# Substitutions in a nanobody designed against a DUF433 protein

The target was a DUF433 domain-containing protein from the Terrabacteria group, possibly just one domain of it. All structures and outcomes here are computed predictions, not assay results.

Target sequence: MALTVAPERVPLEPDAHGALRVAGTRIPLDTVIAAFNQGASPEEIALSYPSLELADIYAIIAYYLRHRPTVDAYLEAQDRLAQEARERYGVNETSRQIRERLLARRLAD

Starting nanobody: EVQLVESGGGLVQAGESLRLSCAASGSGFFYKEMGWYRQPPGKQREGVAAISAFRSTTYAESVKGRFAISKANAKNTVYLQMNSLRPEDTAVYYCKVVRFDGDYWGQGTQVTVSS

Predicted structure:
Amino acid sequence: MALTVAPERVPLEPDAHGALRVAGTRIPLDTVIAAFNQGASPEEIALSYPSLELADIYAIIAYYLRHRPTVDAYLEAQDRLAQEARERYGVNETSRQIRERLLARRLAD
Amino acid sequence: EVQLVESGGGLVQAGESLRLSCAASGSGFFYKEMGWYRQPPGKQREGVAAISAFRSTTYAESVKGRFAISKANAKNTVYLQMNSLRPEDTAVYYCKVVRFDGDYWGQGTQVTVSS
């Protein structure tokens, strides 16, 4: 019996803000690619992020290797947005920390 | 477990340079951002410089043009090149690593700049 090879979708889904996550998880695409670029094998990534399926990690890395300029541009754009947000809100870090502590205390009661 | 090892601090004269390094280690260690914070005597800790896993950098206004952050490709090591040091740069410098499971801090290294 001959093997029929159907196309498979890359297991990435946008969140509510349009940022890509590994399908069925809360793990962003940038987490997988950052680990890969830091020298991690798919197996090491799976051990570090148990919610990720090994097959999905391999599929994402294969997609990245074939589409580096496009994925790198996406990741750079996401990184700039995070950098800009950090710069804007970093001035009020102490006030935010106090608010978060008070909120956490209220939930414990 | 993530461990951060800082080095390169010391006593220098104004106008001189120092290079700080921070090596992050631990099984399965992968980061989003590495950077440097400092705490001057009697003041709150403040951000100095950061580099993302995708190599974007952020600098405090007071150090732009004098300090440069960089990353070693083969190791989880970040460097802070501090040039044209001033007495107001005197502080304990802390390495910080950001992961999805939390922030990790080094023990700190003293930098003292005398006039």

The target's site included a helix carrying Asp30, Thr31, Ala34, Ala35 and Gln38, neighbouring loops with Pro28 and Tyr49, and a helical stretch running through Leu75, Asp79, Gln83 and Arg86. Numbering is sequential along each chain, with no antibody scheme. Each variant was compared with the parent, the best design up to that point.

## Gly28 to Ala, Tyr31 to Asp, Ser56 to Thr

The predicted effect was negative, and the variant had no reliable pose. In the parent's CDR1, Gly28 had grazed target Ser48, while Tyr31 lay against target Gln38 and hydrogen-bonded to it through the backbone. Ser56 in CDR2 had hydrogen-bonded to target Asp79. Any of the three substitutions could have been responsible.

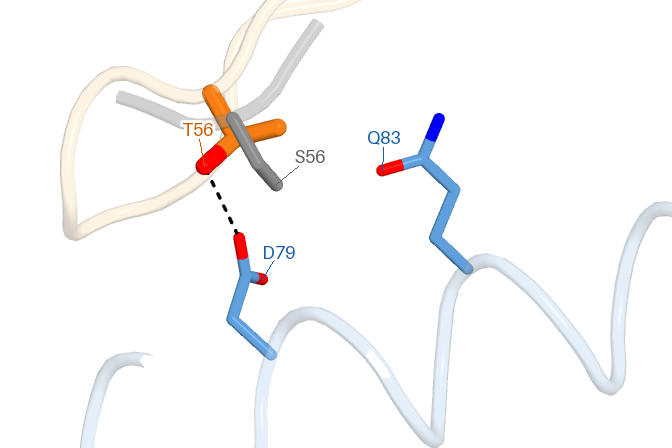
Ser56 to Thr near target Asp79 and Gln83, with the old side chain gray, the new one orange and target residues blue. These views use one predicted model apiece and draw its polar contacts as dashes; the text goes by what most predictions agree on, which may be fewer bonds.

## Arg55 to Gly

This CDR2 substitution had a positive predicted effect and became the parent. Arginine had made no lasting contact, and glycine only brushed target Asp79, so contacts explained little. Glycine may have allowed a more comfortable backbone turn.

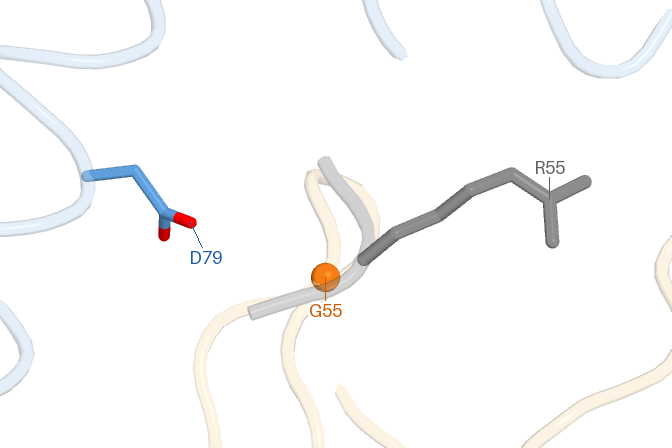
Arg55 to Gly near target Asp79.

## Phe29 to Leu, Glu33 to Asp, Phe54 to Gln

The predicted effect was strongly negative, with no dependable pose. In CDR1, Phe29 had hardly touched the target, but Glu33 had formed a salt bridge with target Arg86. Phe54 in CDR2 had rested against target Asp30, Ala34, Leu75 and Asp79. Shortening the acid and replacing the ring with a polar amide were both plausible causes.

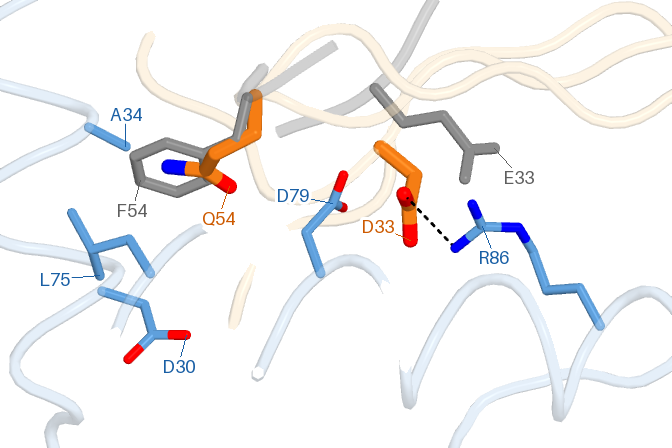
Phe54 to Gln and Glu33 to Asp, with target Asp30, Ala34, Leu75, Asp79 and Arg86.

## Gly55 to Leu

Leucine here had a negative predicted effect. The light touch on target Asp79 disappeared and the pose shifted. Since glycine outdid both arginine and leucine, this CDR2 position probably benefited from backbone freedom or the absence of bulk.

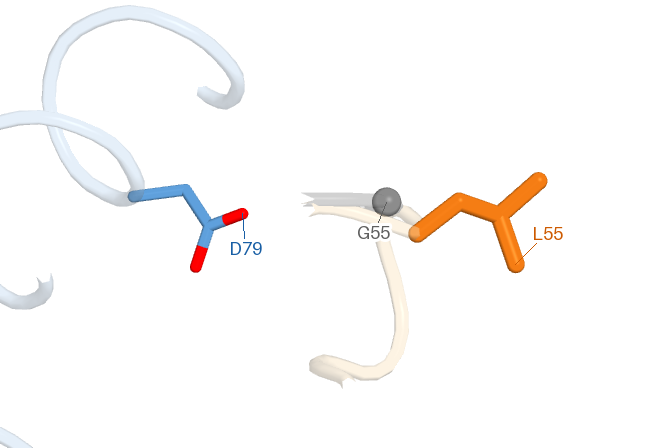
Gly55 to Leu beside target Asp79.

## Tyr31 to Phe, Thr58 to Ser, Asp101 to Glu

Together these had a positive predicted effect, and all three were carried forward. Phe31 preserved the contacts with target Gln38 without tyrosine's hydroxyl. Ser58 in CDR2 kept the hydrogen bond to target Arg86 but gave up packing on Glu87 and Val91. In CDR3, the longer Glu101 just reached target Tyr49, while binder Phe100 gained target Ile27 and Pro28 and left Ser48. No single substitution could be credited.

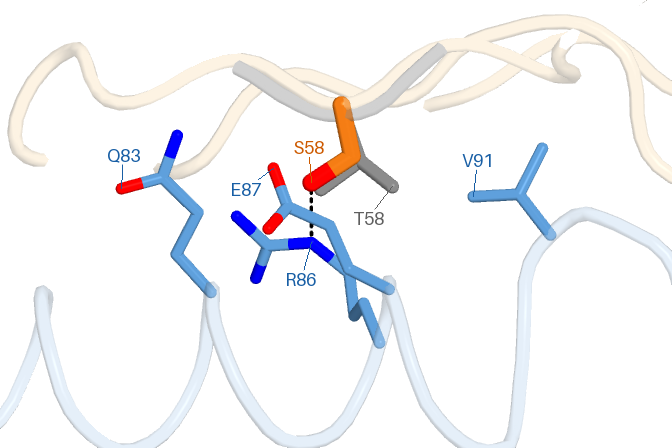
Thr58 to Ser, with target Gln83, Arg86, Glu87 and Val91.

## Thr57 to Ser, Ser58 to Asp, Phe100 to Leu

This combination came out negative in the prediction. Ser57 in CDR2 retained the backbone hydrogen bond to target Gln83. Asp58, however, lost the bond to target Arg86 and put a negative charge near target Glu87. Leu100 still touched target Pro28 and Tyr49 but no longer Ile27. Repulsion and reduced packing may both have contributed.

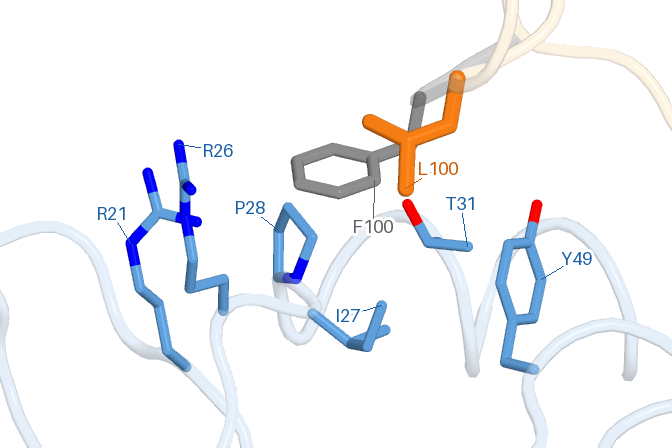
Phe100 to Leu, with target Arg26, Ile27, Pro28 and Tyr49.

## Phe100 to Val

The predicted effect of this lone CDR3 substitution was negative. Phenylalanine had spanned target Ile27, Pro28 and Tyr49, whereas valine met only target Thr31. A short, branched side chain apparently could not cover the same surface.

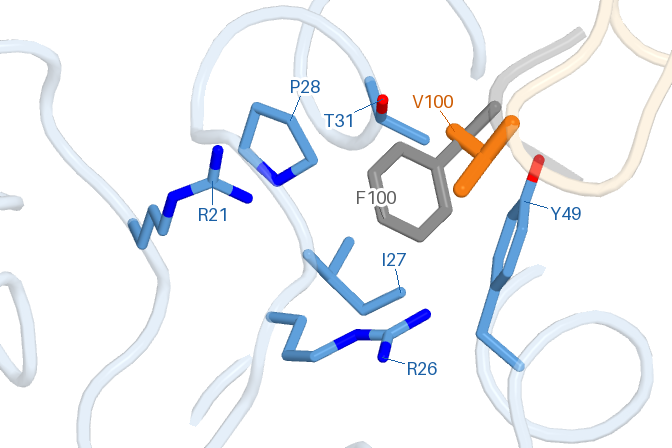
Phe100 to Val, with target Ile27, Pro28, Thr31 and Tyr49.

## Lys32 to Leu

The predicted effect was positive, making this CDR1 variant the parent. Lysine had only skimmed target Asp30, while leucine packed against it. Binder Phe30 also moved onto target Thr31 and away from Ala40 and Ser48. Close packing seemed more useful here than a positive charge near the acid.

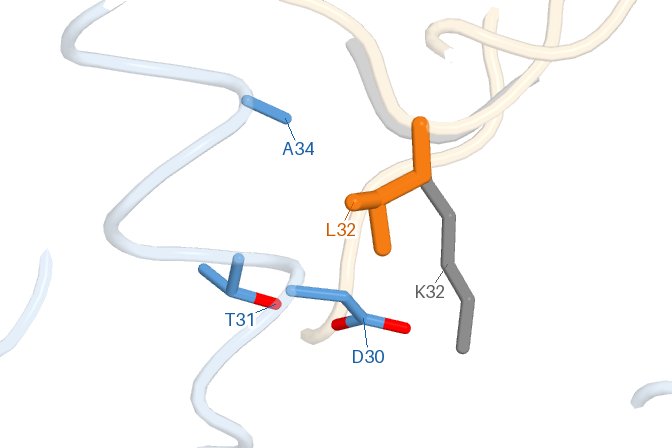
Lys32 to Leu, with target Asp30, Thr31 and Ala34.

## Phe31 to Arg

Arginine at this CDR1 position gave a negative predicted effect. The pose shifted, and Arg31 formed a salt bridge with target Asp72 in place of the contacts with Gln38. Binder Phe30 lost its packing on target Thr31, Ala35 and Gln38. New hydrogen bonds to target Asn37 and Ser95 evidently did not compensate.

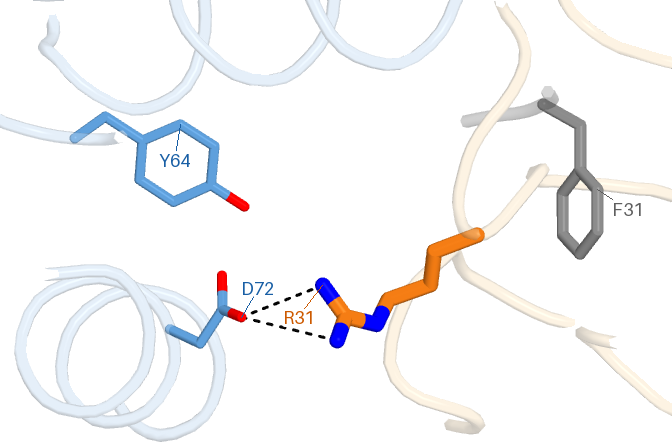
Phe31 to Arg, with the old binder laid onto the new pose, near target Tyr64 and Asp72.

## Phe31 to Tyr, Phe54 to Tyr, Ser56 to Asp

These three had a large negative predicted effect. The pose moved, although Tyr31 held on to target Gln38. Tyr54 hydrogen-bonded to the backbone of target Asp30 but stopped packing on Asp30 and Ala34. Asp56 lost serine's hydrogen bonds to target Asp79 and Arg86 and sat with its charge next to Asp79. Repulsion between those acids was a likely contributor, though it was not tested alone.

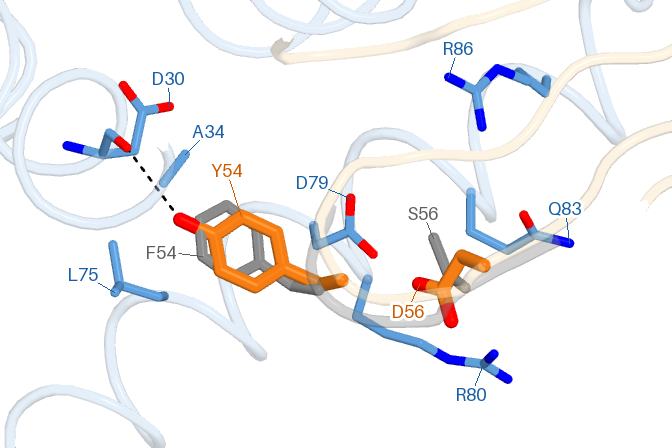
Phe54 to Tyr and Ser56 to Asp, with target Asp30, Ala34, Leu75, Asp79 and Arg86.

## Phe30 to Leu, Phe54 to Trp, Ser56 to Gly

The predicted effect was sharply negative, and no trustworthy pose emerged. Phe30 in CDR1 had covered target Thr31, Ala35, Gln38 and Tyr49. Leucine offered less surface there, tryptophan may have been too big beside target Ala34 and Leu75, and glycine removed the hydroxyl facing target Asp79. These possibilities could not be separated.

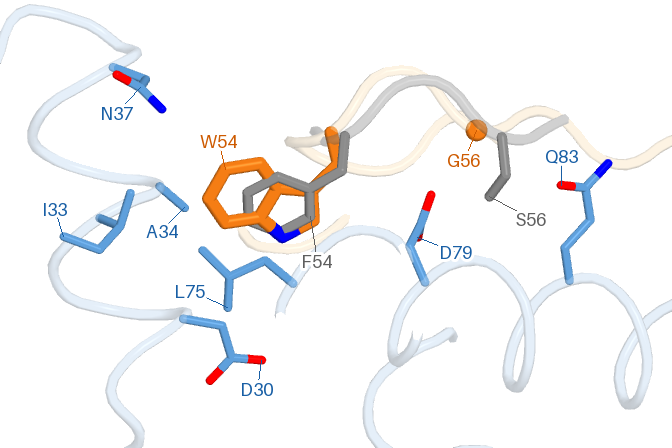
Phe54 to Trp and Ser56 to Gly, with target Asp30, Ala34, Leu75, Asp79 and Gln83.

## Phe31 to Leu, Leu32 to Phe, Tyr59 to Phe

For this set the predicted effect was heavily negative, leaving the pose uncertain. Phe31 had sat against target Gln38 and Leu32 against target Asp30, while Tyr59 in CDR2 had no consistent contact. Swapping the two CDR1 shapes may have spoiled the fit, although all three residues stayed hydrophobic.

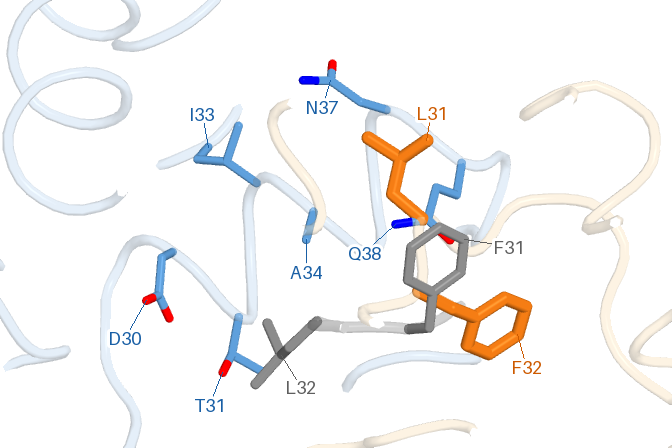
Phe31 to Leu and Leu32 to Phe, laid onto the parent's pose, near target Asp30, Ala34 and Gln38.

## Leu32 to Arg

The predicted effect was negative. Arginine formed a salt bridge with target Asp30 and packed on Thr31, but it also approached the like-charged Arg99 of the target. Binder Phe30 slid from target Thr31 to Ser48. Leucine had now beaten both lysine and arginine, suggesting that positive charge suited this CDR1 position poorly.

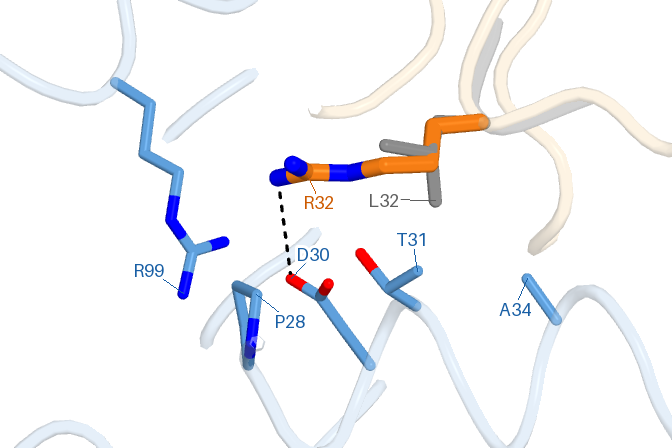
Leu32 to Arg, with target Asp30, Thr31 and Arg99.

## Ser52 to Gln

Lengthening this CDR2 side chain had a negative predicted effect. Glutamine lay against target Asp79 and Ala82 but lacked serine's hydrogen bond to Asp79. Binder Ser56 also lost its bonds to target Asp79 and Arg86, although Phe54 gained a backbone bond to Asp79. The extra bulk probably disrupted a network that depended on short side chains.

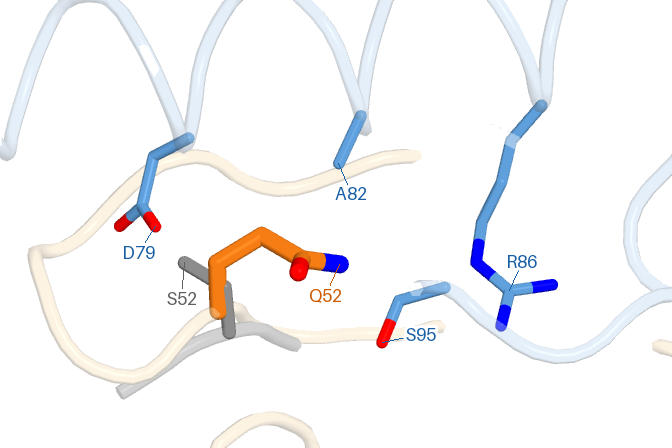
Ser52 to Gln, with target Asp79, Ala82 and Arg86.

## Phe100 to Tyr

The predicted effect was neutral, so the parent was retained. Tyrosine kept the ring's packing on target Arg26, Ile27, Pro28 and Tyr49, adding contact with Arg96 and a hydrogen bond to the Arg26 backbone. The ring seemed to be what mattered, and the new bond perhaps only repaid the cost of stripping water from the hydroxyl.

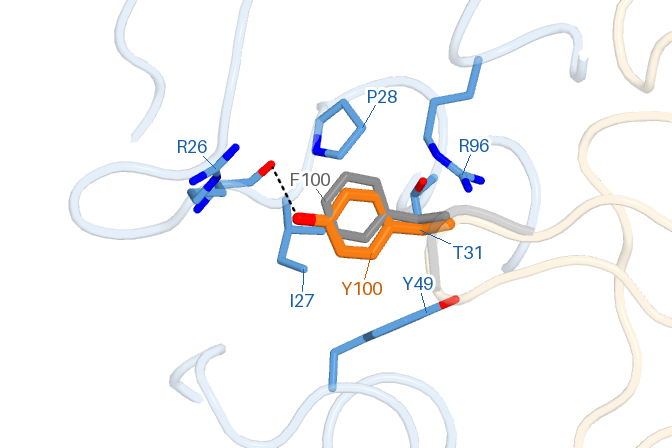
Phe100 to Tyr, with target Arg26, Ile27, Pro28, Tyr49 and Arg96.

## Phe30 to Arg

This single CDR1 substitution had a strongly negative predicted effect. The model could no longer place the binder reliably. Phenylalanine had lain on an uncharged patch formed by target Thr31, Ala35, Gln38 and Tyr49, probably a poor home for a flexible, charged side chain.

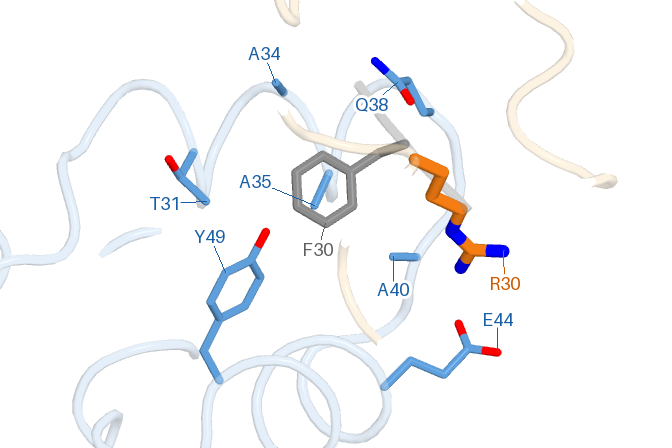
Phe30 to Arg, with target Thr31, Ala35, Gln38 and Tyr49.

## Phe54 to Lys, Glu101 to Leu, Asp103 to Asn

A large negative effect was predicted, with no credible pose. Lysine removed the ring that had packed on target Ala34 and Leu75 and the flanking acids. In CDR3, Leu101 could not reproduce glutamate's hydrogen bond to target Tyr49, while Asp103 had made no stable contact. The first two substitutions were the likelier causes.

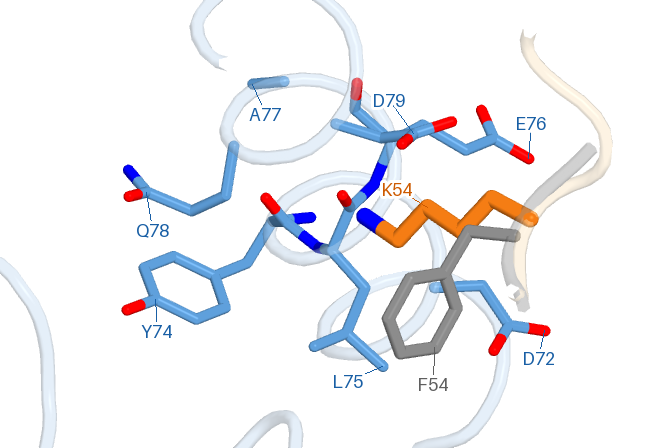
Phe54 to Lys, laid onto the parent's pose, near target Asp72, Leu75 and Asp79.

## Phe29 to Gly, Phe30 to Asp, Ser52 to Ala

Here the predicted effect was severely negative, and the pose was unresolved. Phe29 had only grazed target Gln38. Asp30 replaced the binder ring lying on the uncharged patch around target Ala35, and Ala52 lacked the hydroxyl that had bonded to target Asp79. The result echoed that of arginine at binder position 30, without isolating the cause.

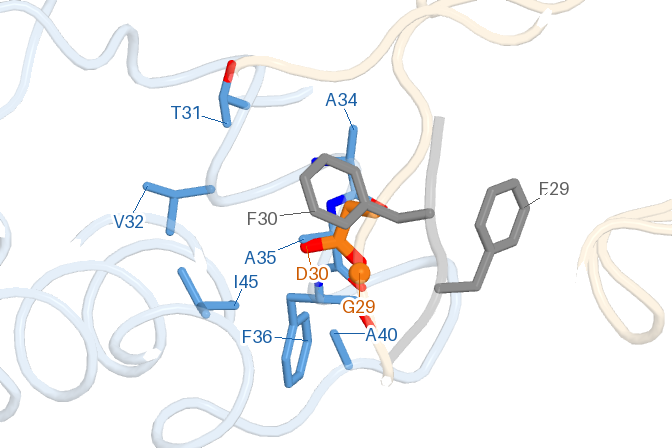
Phe30 to Asp and Phe29 to Gly, laid onto the parent's pose, near target Thr31, Ala34, Ala35 and Ala40.

## Thr57 to Asn

The predicted effect was essentially nil, and the parent stayed. The pose shifted, but the hydrogen bond to target Gln83 survived. It came from the CDR2 backbone, which probably explained why the side chain mattered little.

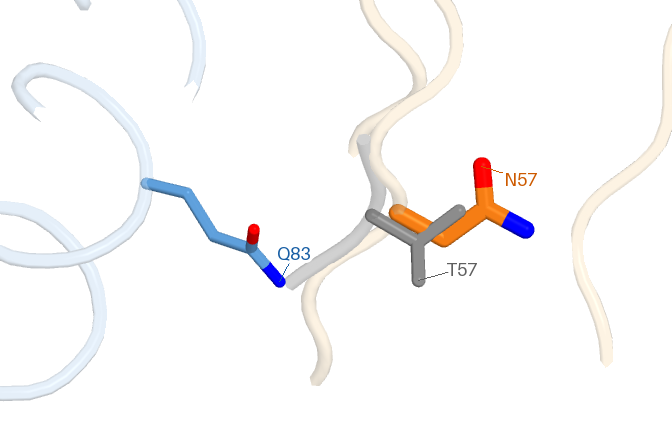
Thr57 to Asn beside target Gln83.

## The best design and what the predictions favored

The best design was the Lys32 to Leu variant, which also carried Arg55 to Gly, Tyr31 to Phe, Thr58 to Ser and Asp101 to Glu. Its predicted advantage over the start was large, and its interface was modelled with confidence.

Final nanobody: EVQLVESGGGLVQAGESLRLSCAASGSGFFFLEMGWYRQPPGKQREGVAAISAFGSTSYAESVKGRFAISKANAKNTVYLQMNSLRPEDTAVYYCKVVRFEGDYWGQGTQVTVSS

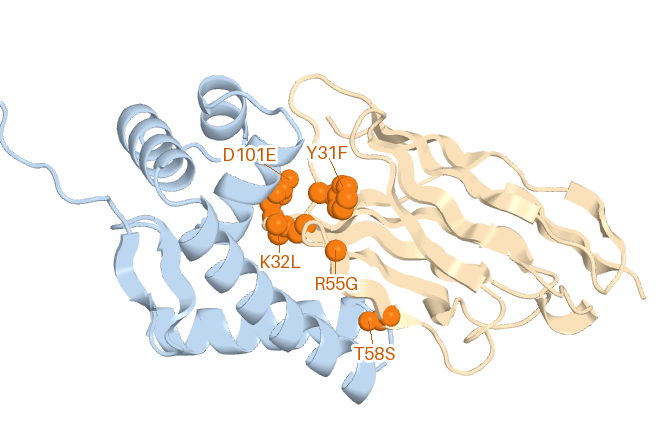
The final complex, with the target pale blue, the binder pale orange and side chains that differ from the start as orange spheres.

The predictions favored aromatic rings on three target patches: binder Phe30 on Thr31, Ala35, Gln38 and Tyr49; Phe54 on Asp30, Ala34, Leu75 and Asp79; and Phe or Tyr at position 100 on Arg26, Ile27, Pro28 and Tyr49. Every variant replacing Phe54 fared much worse, though always with other substitutions present. In CDR1, the predictions also favored a ring at position 31 against target Gln38 and leucine at 32 against target Asp30.

On the polar side, they favored small hydroxyl side chains at binder positions 52, 56 and 58, bonding to target Asp79 and Arg86, with glycine at 55. Binder Glu33 paired with target Arg86 and Glu101 with target Tyr49, though neither was tested alone. Position 57 was tolerant.

The things to avoid, as modelled, were arginine at binder positions 30 to 32, bulk at 52 or 55, a small side chain at 100, and probably acids at 56 or 58, which faced target Asp79 and Glu87.